# A minibinder against the manganese transport regulator

The starting design is a 76-residue minibinder with no reliably predicted way of sitting on its target, the manganese transport regulator. All structures and binding outcomes here come from prediction, and none has been measured.

Target sequence: MGKGEITATKEDYIRVIYLLSLQNENHVRSVDVAKNLQLKKSTVSESLKKLSDQKLIKYERYSSITLTPEGKLLGSTLTYKHRVIEVFLHKTLGIPVTAVHREADKLEHAFSDQTIIKLASFLNFPKEDPHGNAIVLNTTGTKYEPKK

Starting design: QKFDFSFFDPDNDKLRAAAAMAYIFYESSENSGNKKTLKKLAKFIKSILDEDELPKFKKFMKDNGFFDDFIDLLDQ

Folding the sequences together gives this model.
């Protein structure tokens, strides 16, 4: 049976590719994505092809995965959303740091970009998530435009 | 106790987010007697829901067996 198999959404892929691109100066390999998502390489390859067809990444056999401008903006927006939700879960609801990532995964798809901004405002625009990672929003091409 | 977000106004992300947050609190805190946490959650939910939306959220909460004291906090 397929017990232990982890499924991932299009958004999970884009967020992982985005974070890996920040760490590796935009050099992201499909094996790194597969390892990070705990998925088989064949499953990842199929999903990467779909993302490429949707113009969110550029993906060629034996080369690095790169985000398109739209893909990068989506990845940065998803990362911002995820990190703001983690602060809410930890600071407001008291969820332990060890569990906030998993719980934020459940919530992030329920929030629009505008609702996330209201949440960030409620939290007084936190600068770091519970793990110490910076909370930064890239506004190029996003539907969200931050208020200064 | 089953929470079903799919029927709760699928086109209104604020209502879905409010429902999801209530679900997470209920799932993760059987020590829901933490009144300070409940007040913070209620305050945020009130801050994102309009006059038309808040009654819909309260009905959802009541229909799904949430505690009356949490519902009362939404009225404050």
């Amino acid at each position: 049976m397929g017990k232990g198999e982890i499924t991932a959404t299009k958004e999970d892929y884009i967020r992982v590719i985005y974070l890996l691109s920040l760490q590796n100066e935009n050099h992201v390999r499909s094996v790194d994505v597969a390892k990070n998502l705990q998925l088989k390489k064949s499953t990842v390859s199929e999903s990467l092809k779909k993302l490429s067809d949707q113009k969110l990444i550029k993906y060629e056999r034996y080369s690095s995965i790169t985000l398109t401008p739209e893909g990068k903006l989506l990845g940065s927006t998803l990362t911002y959303k995820h990190r703001v939700i983690e602060v809410f879960l930890h600071k407001t609801l008291g969820i332990p740091v060890t569990a906030v990532h998993r719980e934020a995964d459940k919530l992030e798809h329920a929030f629009s970009d505008q609702t996330i901004i209201k949440l960030a405002s409620f939290l007084n625009f936190p600068k770091e998530d519970p793990h110490g990672n910076a909370i930064v929003l890239n506004t190029t091409g996003t539907k969200y435009e931050p208020k200064k | 106790q089953k929470f079903d977000f799919s029927f709760f106004d699928p086109d209104n992300d604020k209502l879905r987010a409010a429902a999801a947050m209530a679900y997470i609190f209920y799932e993760s805190s059987e020590n829901s007697g933490n009144k300070k946490t409940l007040k913070k959650l209620a305050k945020f939910i009130k801050s994102i829901l309009d006059e038309d939306e808040l009654p819909k959220f309260k009905k959802f909460m009541k229909d799904n067996g949430f505690f009356d004291d949490f519902i009362d906090l939404l009225d404050q």

Each mutant is made from, and compared with, the best design so far, called the incumbent. Edited residues always belong to the binder.

## Helices 1 and 2

T37->N edits helix 2, where the threonine has no assignable partner. The edit is predicted to be neutral. The pose remains uncertain, and the starting design stays the incumbent.

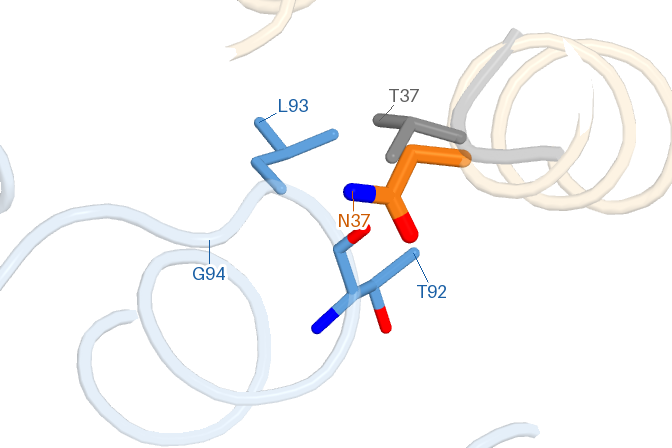
T37->N, with the old side chain in gray, the new one in orange and target residues T92, L93 and G94 in blue. Only one of the repeated predictions is pictured each time, with dashes for its possible hydrogen bonds; the text counts only contacts that most of the models share.

R16->I and I24->K replace two helix 1 residues whose partners are likewise unknown. This pair is predicted to impair binding and is dropped. With the binder still unplaced, no contacts explain why.

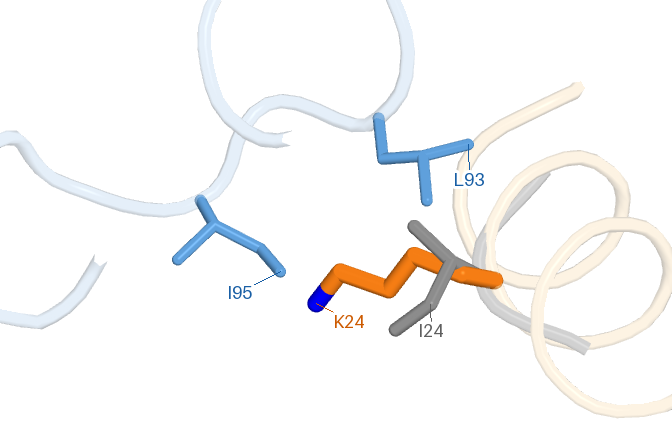
I24->K with target L93 and I95, the old binder laid onto the new pose.

K14->D and S28->Q alter two other helix 1 positions without defined contacts. The mutant is predicted to improve binding and becomes the incumbent. A pose emerges: D14 makes a hydrogen bond to target T115 and a salt bridge with target K118, while Q28 rests against target I95. The charge reversal plausibly turns repulsion between lysines into attraction, although neither edit is tested alone.

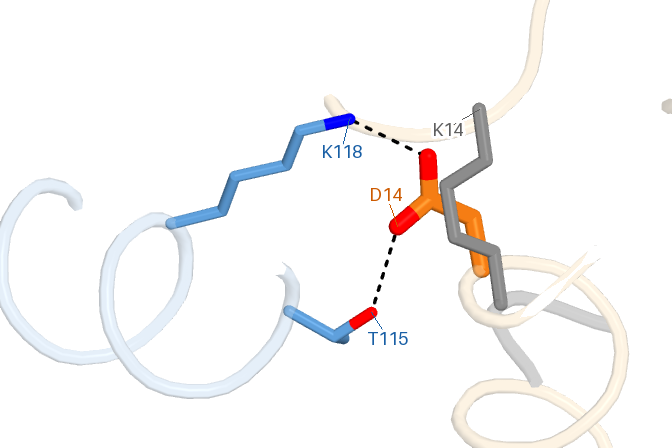
K14->D with target T115 and K118.

## Around target L93 and K106

S6->D changes a loop residue with no lasting target contact, and T37->N changes a threonine now lying against target L93. Together they are predicted to be beneficial, and both are kept. D6 finds no partner, whereas N37 retains the packing and adds a hydrogen bond to the L93 backbone. That bond may pay off only once the binder has a settled pose, which would fit the earlier neutral result, but D6 could also contribute.

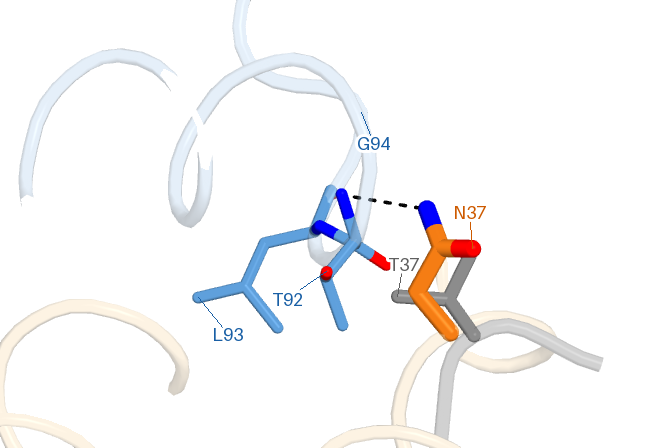
T37->N with target T92, L93 and G94.

F3->L, N37->D and S47->D come together. The loop residue F3 leans on target K106, N37 bonds to target L93, and S47 in helix 2 grazes target F122. The combination is predicted to impair binding severely and is discarded. L3 and D47 have no steady partners, and D37 only brushes target K91 and T92. Aspartate lacks asparagine's side-chain hydrogen-bond donor, which may explain part of the loss.

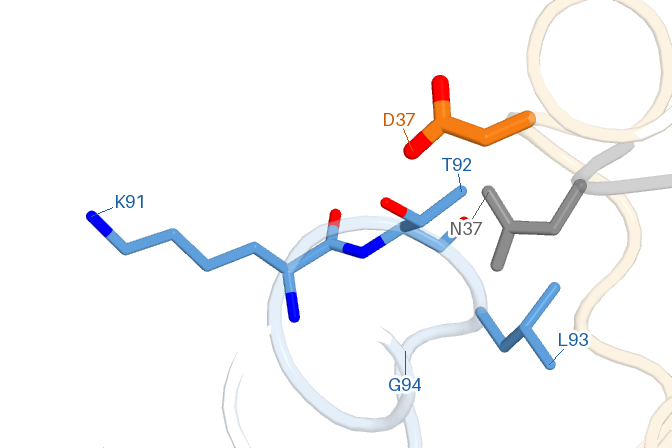
N37->D with target K91, T92, L93 and G94.

E27->W replaces a helix 1 glutamate that forms a salt bridge with target K106 and lies near the like-charged target E103. Predicted to be strongly deleterious, the edit is rejected. W27 makes no lasting contact, and the binder also loses D13's hydrogen bond to target S112 and I24's packing against K106. A bulky ring beside this charged patch may disturb how the whole helix sits.

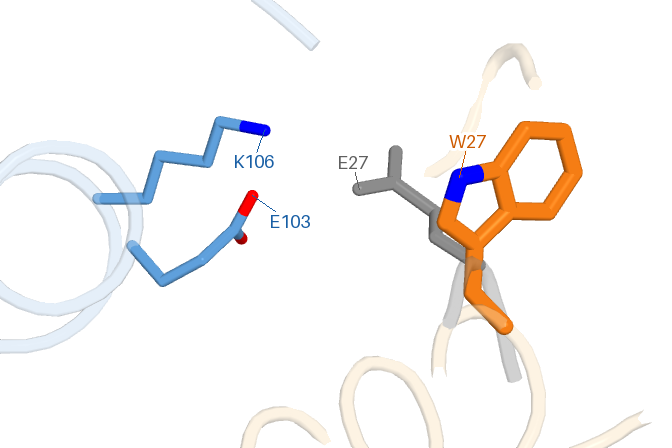
E27->W with target E103 and K106.

## Target S112 and the nonpolar patch

In D13->A, Q28->N and K40->M, helix 1's D13 is bonded to target S112, Q28 touches target I95 and bonds to target E103, and helix 2's K40 lies against target T92. The mutant is predicted to impair binding, so the incumbent stands. A13 only skims the target, N28 keeps I95 but loses E103, and M40 meets target F122. The lost hydrogen bonds are a likely cause, though the edits cannot be separated.

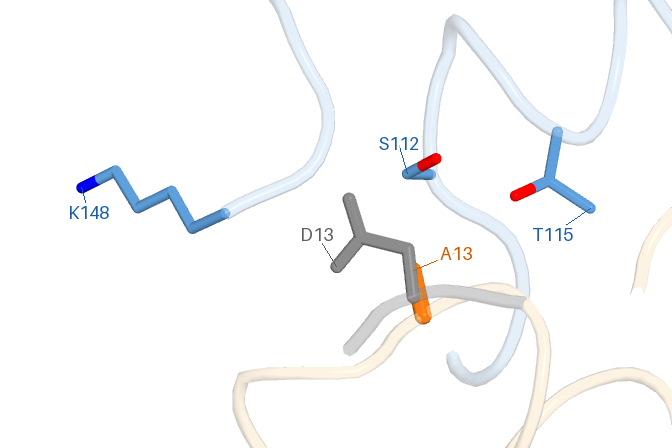
D13->A with target S112, T115 and K148.

F25->I exchanges a helix 1 ring that rests on target L93. The change is predicted to be neutral and is not adopted. I25 still reaches L93, although the binder's I24 loses target K106. Nonpolar contact here apparently does not require an aromatic ring.

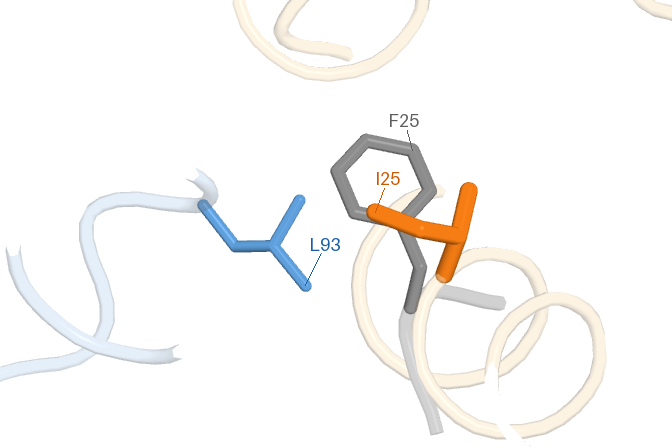
F25->I with target L93.

D13->S shortens the residue that touches and hydrogen-bonds to target S112. It is predicted to be deleterious, and aspartate stays. S13 bonds to the side chain and backbone of S112 and to target T115, so the contacts do not explain the decline. Aspartate's charge may matter.

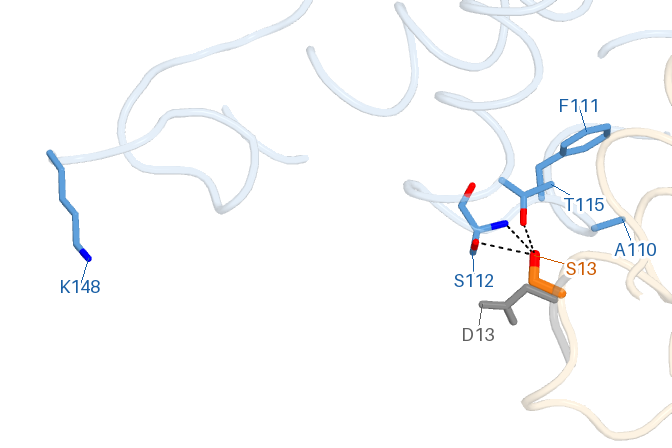
D13->S with target A110, F111, S112, T115 and K148.

K2->D and D11->Q edit loop residues without steady partners, while L41->Y edits a helix 2 leucine set against target L93. The trio is predicted to impair binding greatly and is dropped. No dependable pose remains. Tyrosine may fit this spot poorly, but the altered loop charges could share the blame.

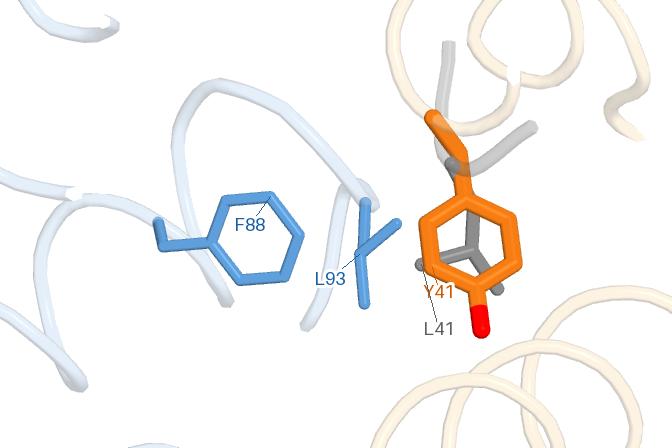
L41->Y with target F88 and L93.

## The target helix from E103 to L107

I24->T changes a helix 1 residue that contacts target K106 and L107. The edit is predicted to improve binding, and the mutant takes over as incumbent. T24 keeps L107 and touches target E103 in place of K106. A smaller, partly polar side chain probably suits this border between nonpolar and charged surface.

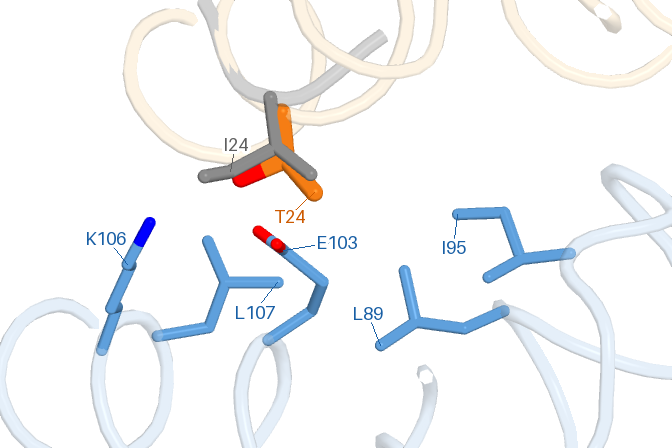
I24->T with target L89, I95, E103, K106 and L107.

T24->Y and E27->W replace the threonine on target E103 and L107 and the glutamate near E103, which now lacks its salt bridge. The pair is predicted to be highly deleterious and is not kept. The binder can no longer be placed reliably, perhaps because of crowding. E27->W fares badly alone, so tyrosine's share is unknown.

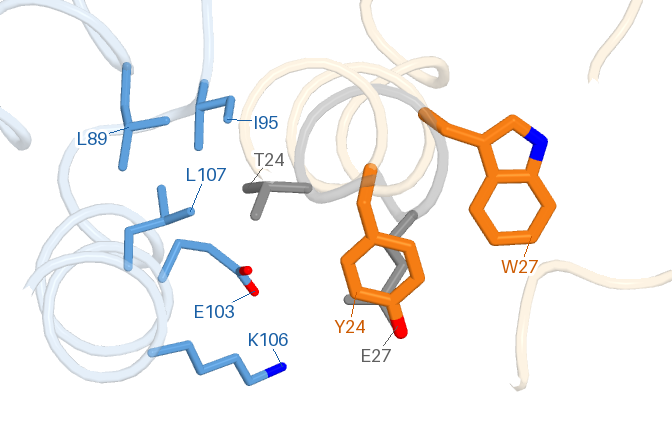
T24->Y and E27->W laid onto the earlier design's pose, with target L89, I95, E103, K106 and L107.

## Around target S112 and F88

D13->S and F25->L edit the aspartate on target S112 and the ring on target L93. The result is predicted to be deleterious, leaving the incumbent in place. S13 bonds to target S112, T115 and the A110 backbone, while L25 has no lasting partner. Serine alone gives a similar decline, so the cost of losing L93 is unclear.

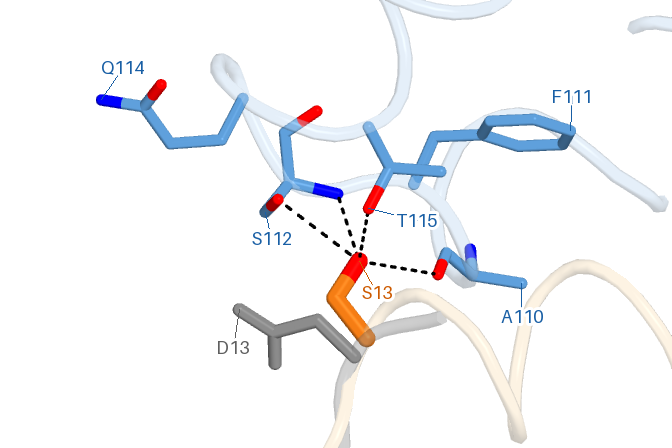
D13->S with target A110, F111, S112, Q114 and T115.

D13->M and L41->V change the aspartate bonded to target S112 and the leucine now touching target F88 and L93. This mutant is predicted to impair binding sharply and is set aside. The pose shifts: M13 lies against target A110, F111 and S112 without a hydrogen bond, V41 hardly reaches target T92 and L93, and the binder's R16 loses its hold on A110. New contacts from T24 to target L93 and from F44 to target K118 do not seem to offset these losses.

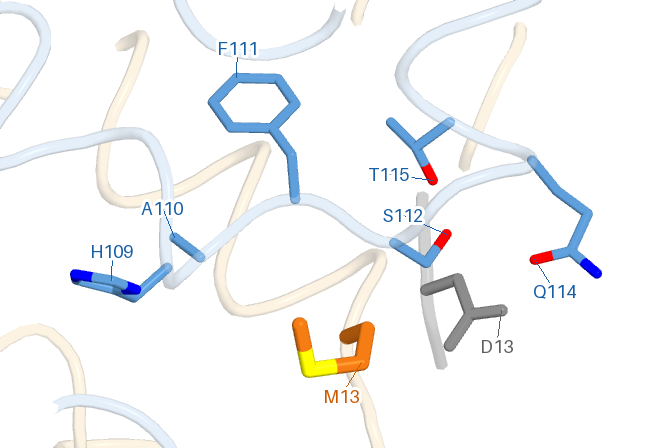
D13->M with target H109, A110, F111, S112, Q114 and T115.

F44->N replaces a helix 2 ring nestled against target F88, L119 and F122. The edit is predicted to be severely deleterious and is discarded. The pose becomes uncertain, probably because a small polar amide cannot cover this hydrophobic cluster.

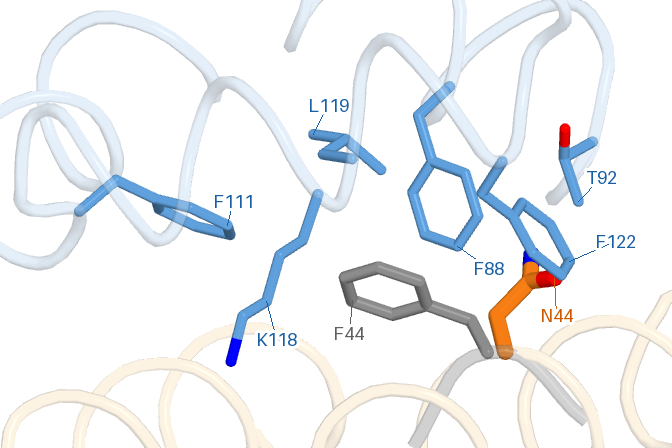
F44->N laid onto the earlier design's pose, with target F88, T92, F111, K118, L119 and F122.

D13->V puts a branched nonpolar residue where aspartate bonds to target S112. It is predicted to impair binding and is dropped. V13 touches S112, but its side chain cannot hydrogen-bond, and the binder's R16 loses both its packing and its bond to target A110. These losses plausibly account for the decline.

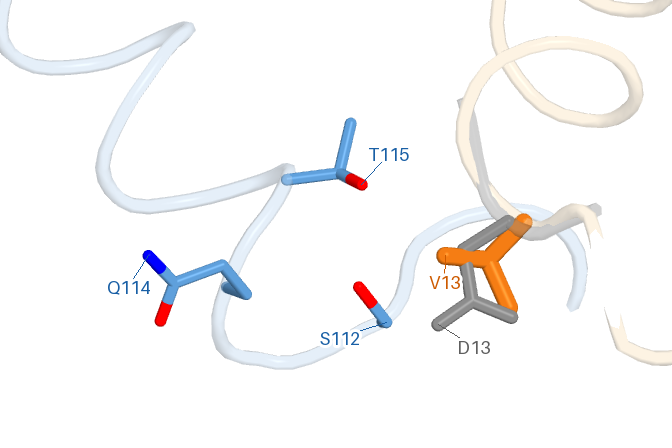
D13->V with target S112, Q114 and T115.

## Around target L93 and I95

F25->L, N31->T and N37->V alter the ring on target L93, a loop residue grazing target L93, G94 and I95, and the asparagine bonded to the L93 backbone. Predicted to be deleterious, the set is rejected. L25 and T31 make no steady contact, and V37 touches L93 without the bond. A looser grip around L93 is a likely cause, though no single edit can be blamed.

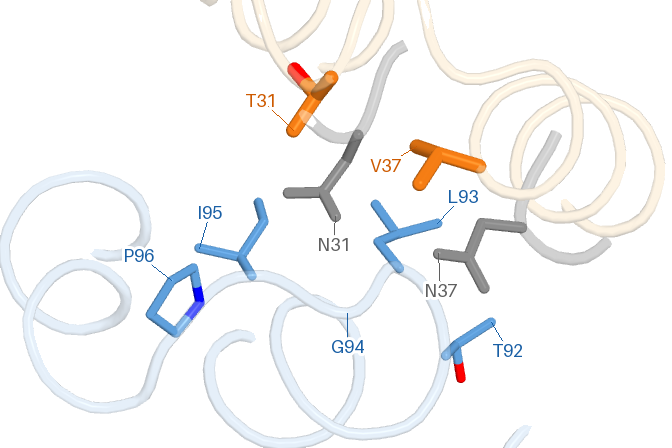
N37->V and N31->T with target T92, L93, G94, I95 and P96.

M21->L, S29->F and E30->G come together. Helix 1's M21 touches target F88, L93, L107 and F111, while S29 in that helix and E30 in the following loop lack steady partners. The mutant is predicted to improve binding and becomes the incumbent. L21 keeps F88 and F111, F29 settles on target L93 and I95, and G30 has no partner. The new ring may help by covering more nonpolar surface, but its effect is not isolated.

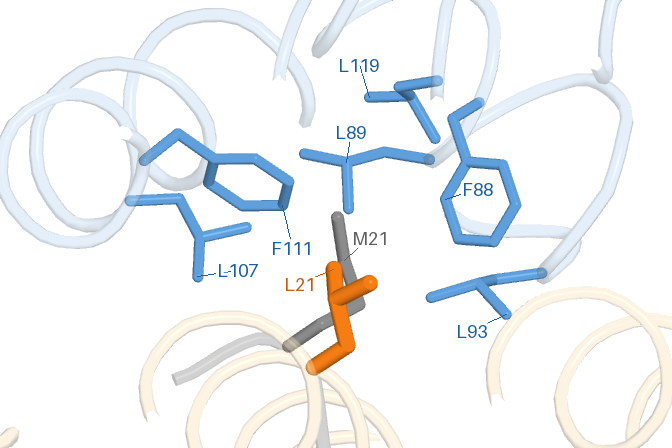
M21->L with target F88, L89, L93, L107, F111 and L119.

## The whole interface

This last incumbent is the best design overall, predicted to bind far better than the start and with a confidently modelled interface. It carries S6->D, K14->D, M21->L, I24->T, S28->Q, S29->F, E30->G and T37->N.

Final design: QKFDFDFFDPDNDDLRAAAALAYTFYEQFGNSGNKKNLKKLAKFIKSILDEDELPKFKKFMKDNGFFDDFIDLLDQ

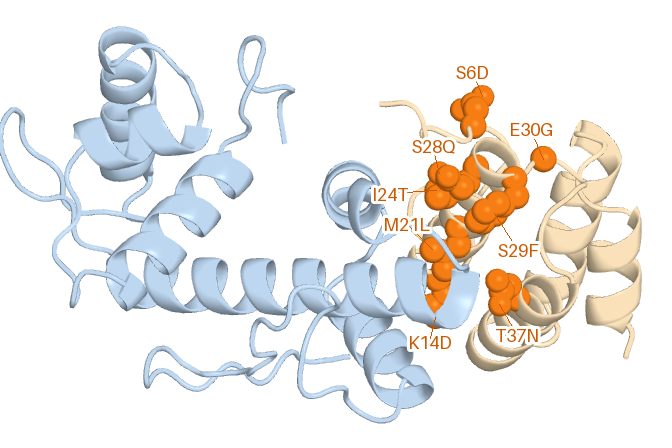
The final complex, with the target in pale blue, the binder in pale orange and the side chains that differ from the start as orange spheres.

The predictions favor a nonpolar center: phenylalanine at binder position 44 against target F88, L119 and F122, leucine at 41 on target F88 and L93, and hydrophobic side chains at 21, 25 and 29 covering target F88, F111, L93 and I95. Around it they favor aspartate at 13 for target S112, aspartate at 14 for target T115 and K118, a small threonine at 24 by target L107, glutamine at 28 by target I95, and asparagine at 37 for the target's L93 backbone.

They disfavor a small polar residue at 44, tryptophan at 27 and every uncharged replacement tried at 13. On the weaker evidence of combined edits, they also argue against lysine or tyrosine at 24, tyrosine or valine at 41, and losing the hydrogen-bond donor at 37.